An exposed phenylalanine on a β-strand lay at the centre of the modelled binding site on Leptospira 4a-hydroxytetrahydrobiopterin dehydratase. The binder was a 126-residue nanobody.

Target sequence: MSDSDNADLKLFKQKLPSGWKIRFRRGVPFLSKVFSFQTYLAGVEFVHSLAHVAEKFHHHPDLFLSYRKVTVEIYTHSKDTITDLDLRFAKETEKIFKYR

Starting nanobody: EVQLVESGGGVVQPGGSLRLSCAASGFTFSRYNMYWYRQAAGIERELIASISSKGAIAYVDSVKGRFTISRDNSENTMYLQMNSLRAEDTGLYYCAKYKDGVVVDLDELSDTHYVWGQGTLVTVSS

This is the structural model for those sequences.
């Protein structure tokens, strides 16, 4: 793996809040984190709060609700890559999780 | 059945120009991000330019301002215009795409996660 490919994305990764990963699907990078909760309904409320952030940002993640977990995945669909807007969404997601 | 075929390499003097092509077949080209890599003798392949399926472009610093990546989705072809060539640009130039059906962490990404062309040789010498 060349240093140049990893260096750009590794620099982006350094800006991410703790626990966020850069993953690839069909060569398209996306940001991903799994959030855990003490109850299923706390996860439902988290999804609801993130839906409001998505509408405010005009930028929407994929949200996967499972038993006491929510997986958040986001990338910039119009460009088929990750951008600073995805980073901003990840940071806002962390604020919601912290102050829930 | 996925094929990537590079062409346009050759011998050129410092300061010269070359245009590389990557002809793609066997997959829906317009849906994939595409990459140019190069490999000098005895060194690992290095990414030099990328272009997303939606036209977002990135370059490594050593080629910025000298190289231009582009794609033509109607012809299933990616291009690399190389200007102001230098001796250190000598190497085997590959195009690449990500393999189907793989979801992988950045930290685990390797050459085995891409499909590669055969490469086209660029030699910059006086």

All structures were computed rather than measured, so every effect on binding is a prediction. Numbering is sequential along each chain and follows no antibody scheme.

Initially, the binder's CDR3 surrounded that phenylalanine, target F24, while CDR1 reached target G27 and CDR2 met the target's H77–D80 loop. Each mutant altered only the binder and was built from, and compared with, the best design so far.

## I57T

Binder I57, in CDR2, had no lasting target contact. I57T was judged roughly neutral for predicted binding and was not kept. Threonine likewise found no partner, which probably explains the result.

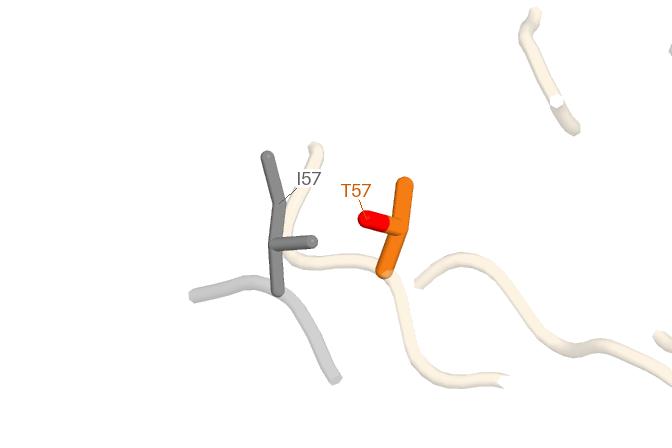
I57T, with the old side chain gray and the new one orange; target residues, blue elsewhere, are too distant to appear. In every panel, a dashed line is a polar contact in that particular model; a bond that most other predictions lack is treated as absent in the text.

## V104Y+L106S+L109Q+D111I

In CDR3, V104, L106 and L109 all lay against target F24, while D111 had no steady partner. Once V104Y+L106S+L109Q+D111I was in the sequence, predicted affinity was lower. No reliable binding pose emerged, though exchanging two leucines for polar residues plausibly weakened the hydrophobic cover over F24.

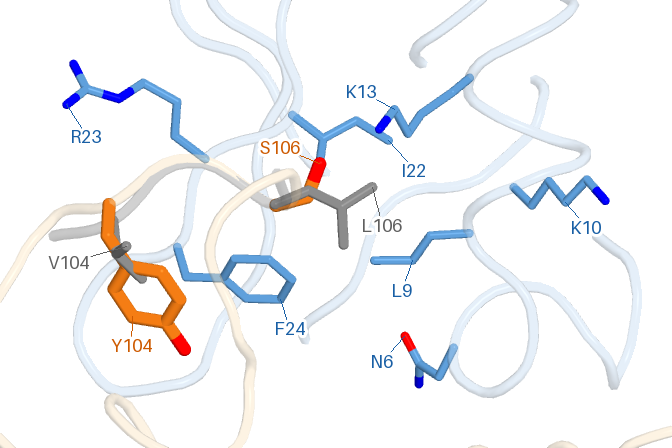
L106S and V104Y near target L9, I22 and F24.

## Y35D

Binder Y35, in CDR1, hydrogen-bonded to the backbone of target G27. Under Y35D, predicted affinity rose sharply, and the mutation was carried forward. Aspartate made no steady contact itself, but binder Y98 gained a hydrogen bond to the target F24 backbone, and binder S52 settled against target D80. The benefit may therefore have been indirect.

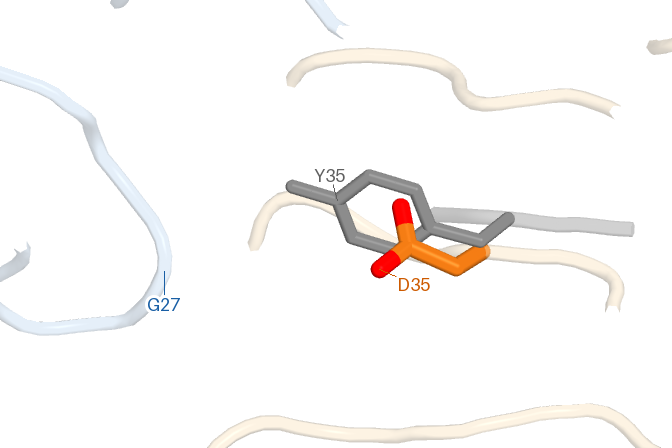
Y35D beside target G27.

## K54W

Binder K54 hydrogen-bonded to the target H77 backbone and lay along S78, K79 and D80. Given K54W, the binder was expected to bind worse. Tryptophan touched only target D80, and binder N33 and S52 lost hydrogen bonds. A rigid ring probably followed this loop less well than flexible lysine.

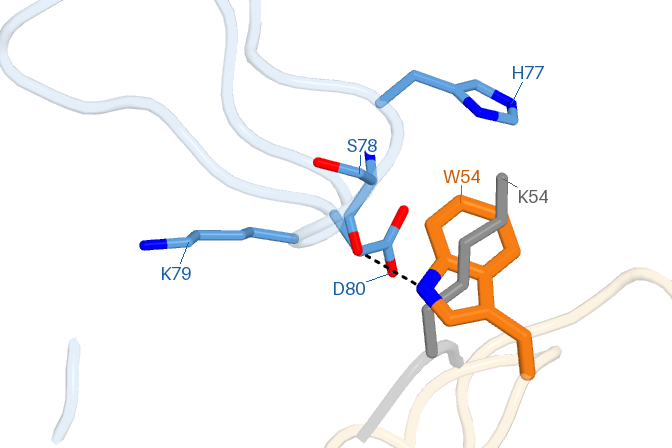
K54W against target H77–D80.

## S50T+S53G+K54R+L106A

Binder S50 had no steady contact, S53 and K54 held the target's H77–D80 loop, and L106 nestled among target L9, K10, I22 and F24. For S50T+S53G+K54R+L106A, computed affinity worsened. Arginine still bonded to target H77, but glycine lost the D80 hydrogen bond and alanine fell short of L9 and K10. Either loss could have contributed.

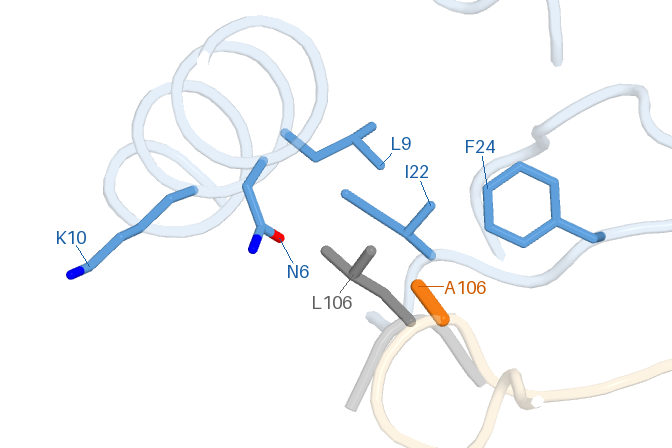
L106A among target L9, K10, I22 and F24.

## V103F

Binder V103 rested on target R23, R25 and F30. The modelled complex bearing V103F was much looser than with the best design so far. Phenylalanine touched the same residues, while binder Y98 lost its hydrogen bond to target F24. Extra bulk may have disturbed CDR3, but the contacts hardly explained so large a drop.

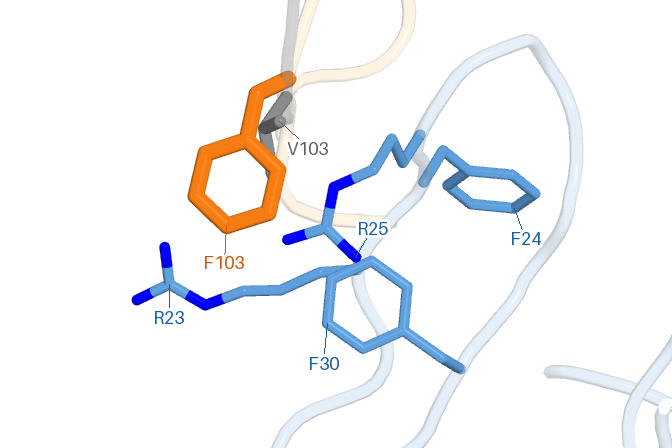
V103F against target R23, R25 and F30.

## R31S+N33D+A56S

Binder R31 sat near the like-charged target R26, N33 bonded to the target G27 and D80 backbones, and A56 grazed target K79 and T81. R31S+N33D+A56S was judged a loss for predicted binding. The pose shifted, and although binder S56 bonded to the target K79 backbone, D33 lost both bonds and was probably repelled by target D80.

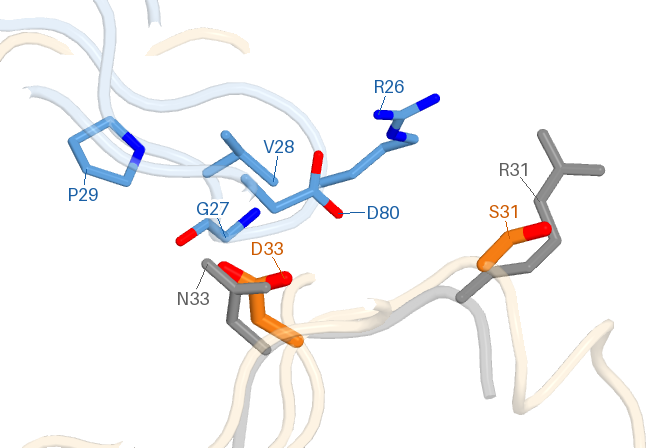
N33D and R31S near target R26, G27 and D80.

## S53Y+V104L+D107K+L109F

Binder S53 bonded to target D80, V104 and L109 engaged target F24, and D107 formed a salt bridge with target K13. Once S53Y+V104L+D107K+L109F was introduced, predicted affinity was far lower. The binder could not be placed reliably, leaving crowding and repulsion from target K13 as conjectures.

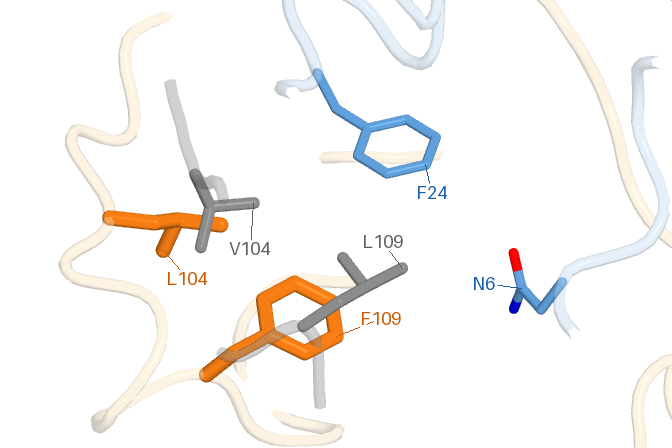
L109F and V104L near target N6 and F24, with the mutant laid onto the earlier design's pose.

## N33M+I57T+A58G

Binder N33 bridged target G27 and D80, I57 had no steady partner, and A58 touched target S4. Under N33M+I57T+A58G, predicted affinity went up, and all three mutations were kept. Methionine lay against target G27 and P29, while binder T57 and G58 brushed the target's N-terminal segment. I57T alone had been neutral, hinting that methionine's packing or the room left by glycine mattered, though neither was isolated.

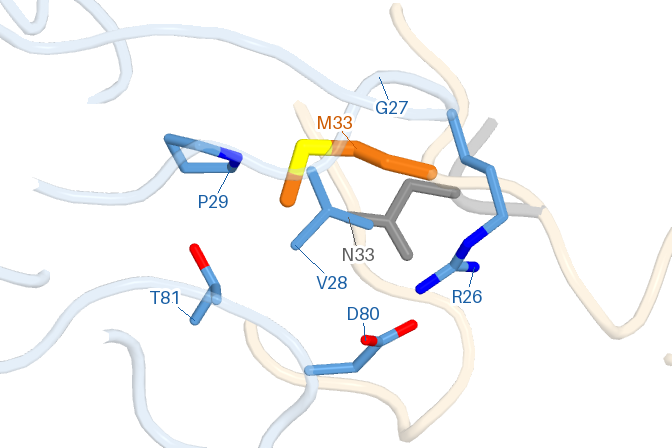
N33M near target G27, P29 and D80.

## Y32R+M33N+D35Y+Y98F

Binder Y32 touched target R26, M33 touched target G27 and P29, and D35 had no steady contact. Binder Y98 covered target F24, R26 and G27 and bonded to the F24 backbone. Given Y32R+M33N+D35Y+Y98F, the binder was expected to bind better, and it became the best design so far.

The restored N33 and Y35 regained their hydrogen bonds to the target backbone, F98 stayed on target F24 and G27, and R32 made only glancing contact. The gain could not be assigned to one mutation, but reversing Y35D within it suggested that position 35's preference depended on its neighbours.

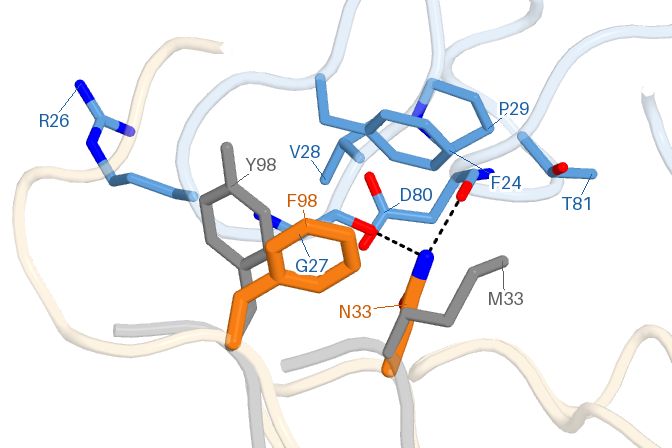
M33N and Y98F near target F24, G27 and D80.

## Y35R

Binder Y35 again bonded to the target G27 backbone. For Y35R, computed affinity was about maintained, and tyrosine stayed. Arginine bonded to the target A7 backbone and touched F24, perhaps offsetting hydrogen bonds lost here and at binder K54 and D61.

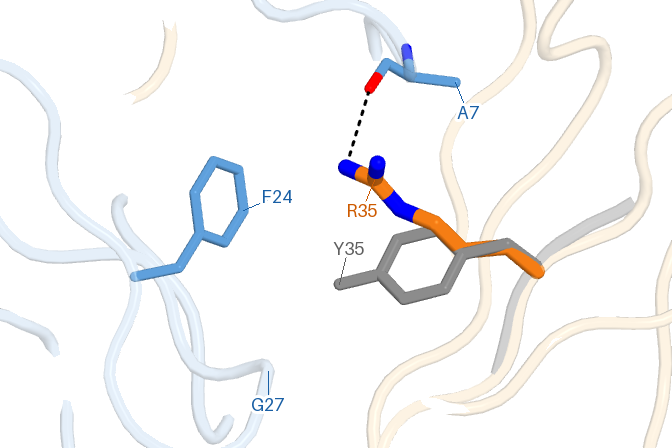
Y35R among target A7, F24 and G27.

## N33G+F98L+V104I+L106F

Binder N33 bonded to target G27 and D80, while F98, V104 and L106 surrounded target F24. The complex bearing N33G+F98L+V104I+L106F was predicted to be much looser. Binder F106 additionally reached target K13, but glycine made no steady contact, and binder Y59 lost its backbone pairing with target D5 and A7. The repacking apparently could not repay the missing hydrogen bonds.

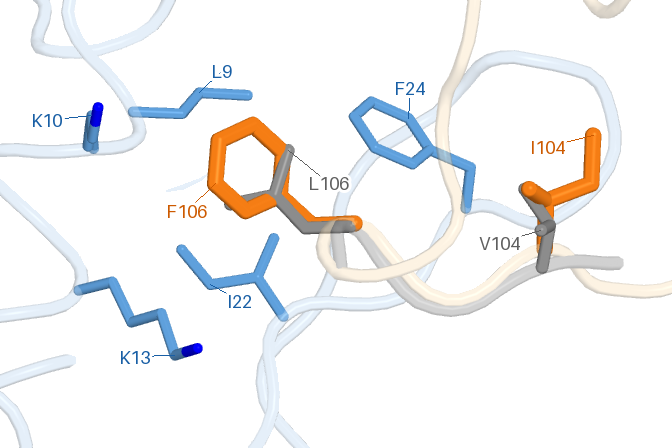
L106F and V104I near target L9, K13, I22 and F24.

## S52Q+Y59W+D105N+D107E

Binder S52 bonded to target K79, and Y59 to target D5 and A7. Salt bridges joined binder D105 to target K21 and R23, and D107 to target K13. S52Q+Y59W+D105N+D107E was judged a heavy loss for predicted binding. In a shifted pose, binder E107 kept its bridge and Q52 bonded to target D80. Binder W59 disengaged and N105 held only a hydrogen bond to target R23, both plausible costs.

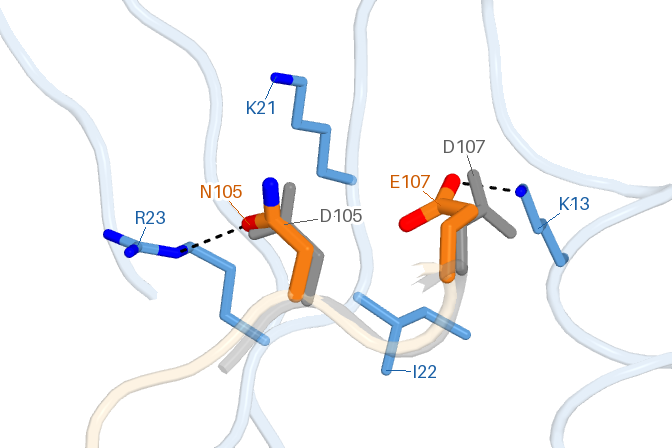
D105N and D107E near target K13, K21 and R23.

## G58I

Binder G58 skimmed target D5, N6 and A7. Once G58I was in place, predicted affinity was lower. Isoleucine contacted target N6, D8 and L9, but binder Y59 lost its backbone pairing, suggesting that the branched side chain held the two backbones apart.

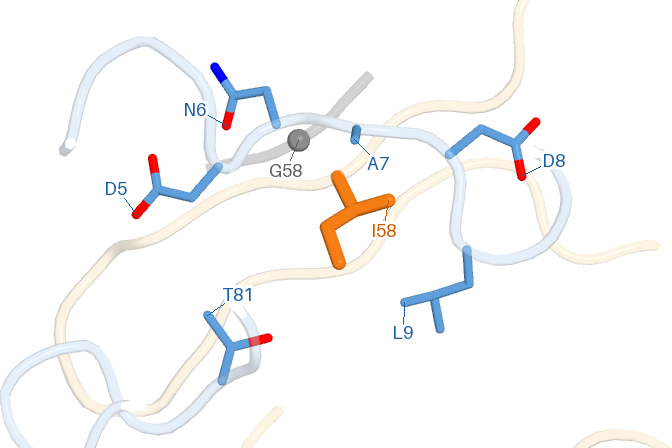
G58I beside target D5–L9.

## F98R

Binder F98 lay on target F24 and G27. Under F98R, predicted affinity fell steeply. Arginine reached the same residues, but binder Y59 and D61 lost their bonds to the target's N-terminal segment. A charge was probably poorly accommodated in this hydrophobic cluster.

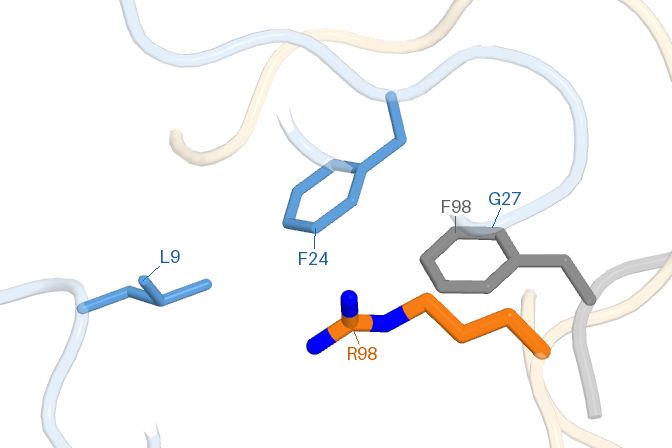
F98R near target L9, F24 and G27.

## L106G

Binder L106 filled the space between target L9, K10, I22 and F24. Given L106G, the binder was expected to bind far worse. Glycine kept only the backbone bond to target I22, and binder Y59 and D61 lost hydrogen bonds. Leucine's side chain therefore appeared to anchor CDR3 between the target's helix and strand.

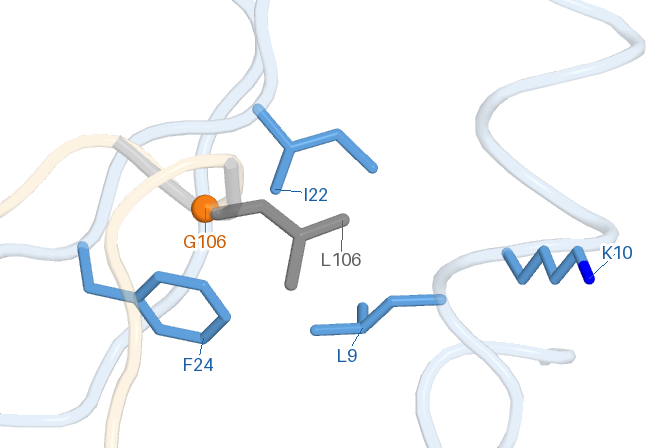
L106G among target L9, K10, I22 and F24.

## N33H+T57R+D105Q+L106S

Binder N33 bonded to target G27 and D80, T57 grazed target D5, D105 paired with target K21 and R23, and L106 occupied its pocket. For N33H+T57R+D105Q+L106S, computed affinity worsened greatly. All four replacements made contacts, including a hydrogen bond from serine to target K13, but these probably could not replace the salt bridges and leucine's packing.

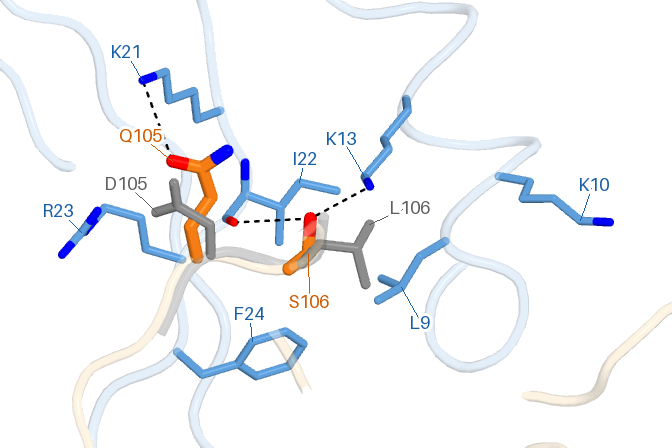
L106S and D105Q near target K13, K21, R23 and F24.

## R32M+K54D+L106V

Binder R32 brushed target R26 and G27, K54 followed target H77–D80, and L106 spanned the target's helix and strand. The modelled complex bearing R32M+K54D+L106V was much looser. The pose shifted, methionine and aspartate made only faint contact, and valine no longer reached target L9 or K10. Two separate holds had probably weakened together.

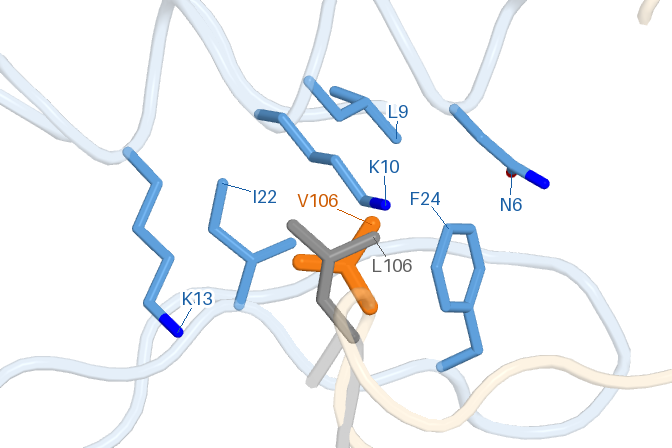
L106V near target L9, K10, I22 and F24.

## N33D+F98I+L109Q

Binder N33 bonded to target G27 and D80, while F98 and L109 flanked target F24. N33D+F98I+L109Q was judged a large loss for predicted binding. No dependable pose was obtained, so repulsion from target D80 and poorer burial of F24 remained only possible causes.

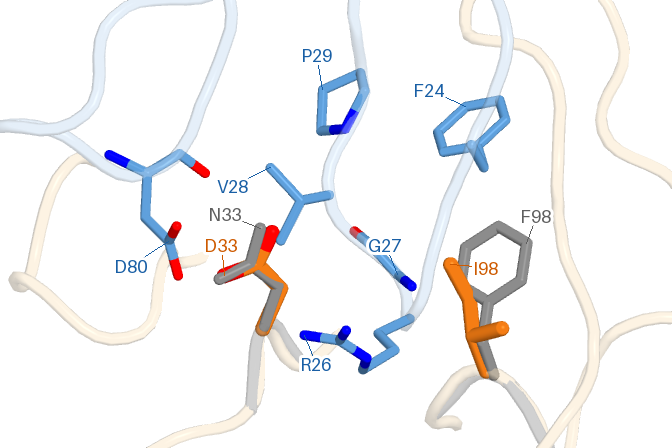
N33D and F98I near target F24, G27 and D80, with the mutant laid onto the earlier design's pose.

## The overall best design and the target's preferences

The best design came from Y32R+M33N+D35Y+Y98F. After the reversions at positions 33 and 35, it differed from the start by Y32R+I57T+A58G+Y98F. It was predicted to bind far better than the start, through a confidently modelled interface.

Final sequence: EVQLVESGGGVVQPGGSLRLSCAASGFTFSRRNMYWYRQAAGIERELIASISSKGATGYVDSVKGRFTISRDNSENTMYLQMNSLRAEDTGLYYCAKFKDGVVVDLDELSDTHYVWGQGTLVTVSS

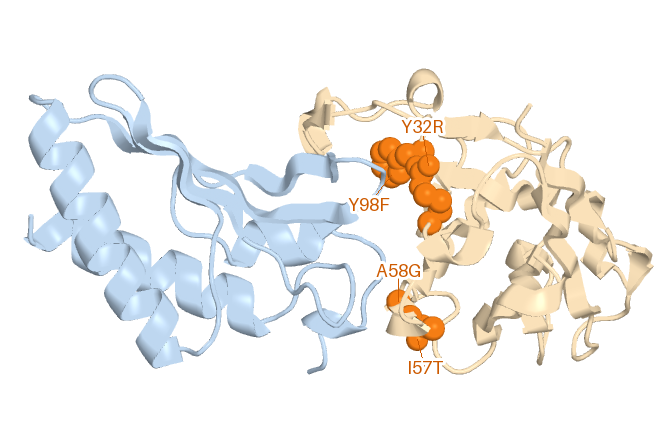
The final complex, with the target pale blue, the binder pale orange and side chains that differ from the start as orange spheres.

The predictions favored a hydrophobic CDR3 around target F24, made of binder F98, V104, L109 and a leucine at 106 that also reached the target's helix. Beside it, acidic binder residues 105 and 107 met target K21, R23 and K13, although they were never varied alone. Binder N33, S52, S53 and a flexible K54 supplied hydrogen bonds to the target's loops, and glycine at 58 appeared to let binder Y59 pair with the target backbone. Binder position 35 accepted varied chemistry.

The single mutations argued against bulky replacements at binder positions 54, 58 and 103, arginine at 98, and removal of the side chain at 106. Combined mutants suggested, less firmly, avoiding aspartate at 33 or 54, a neutral residue at 105, and polar residues at 106 or 109.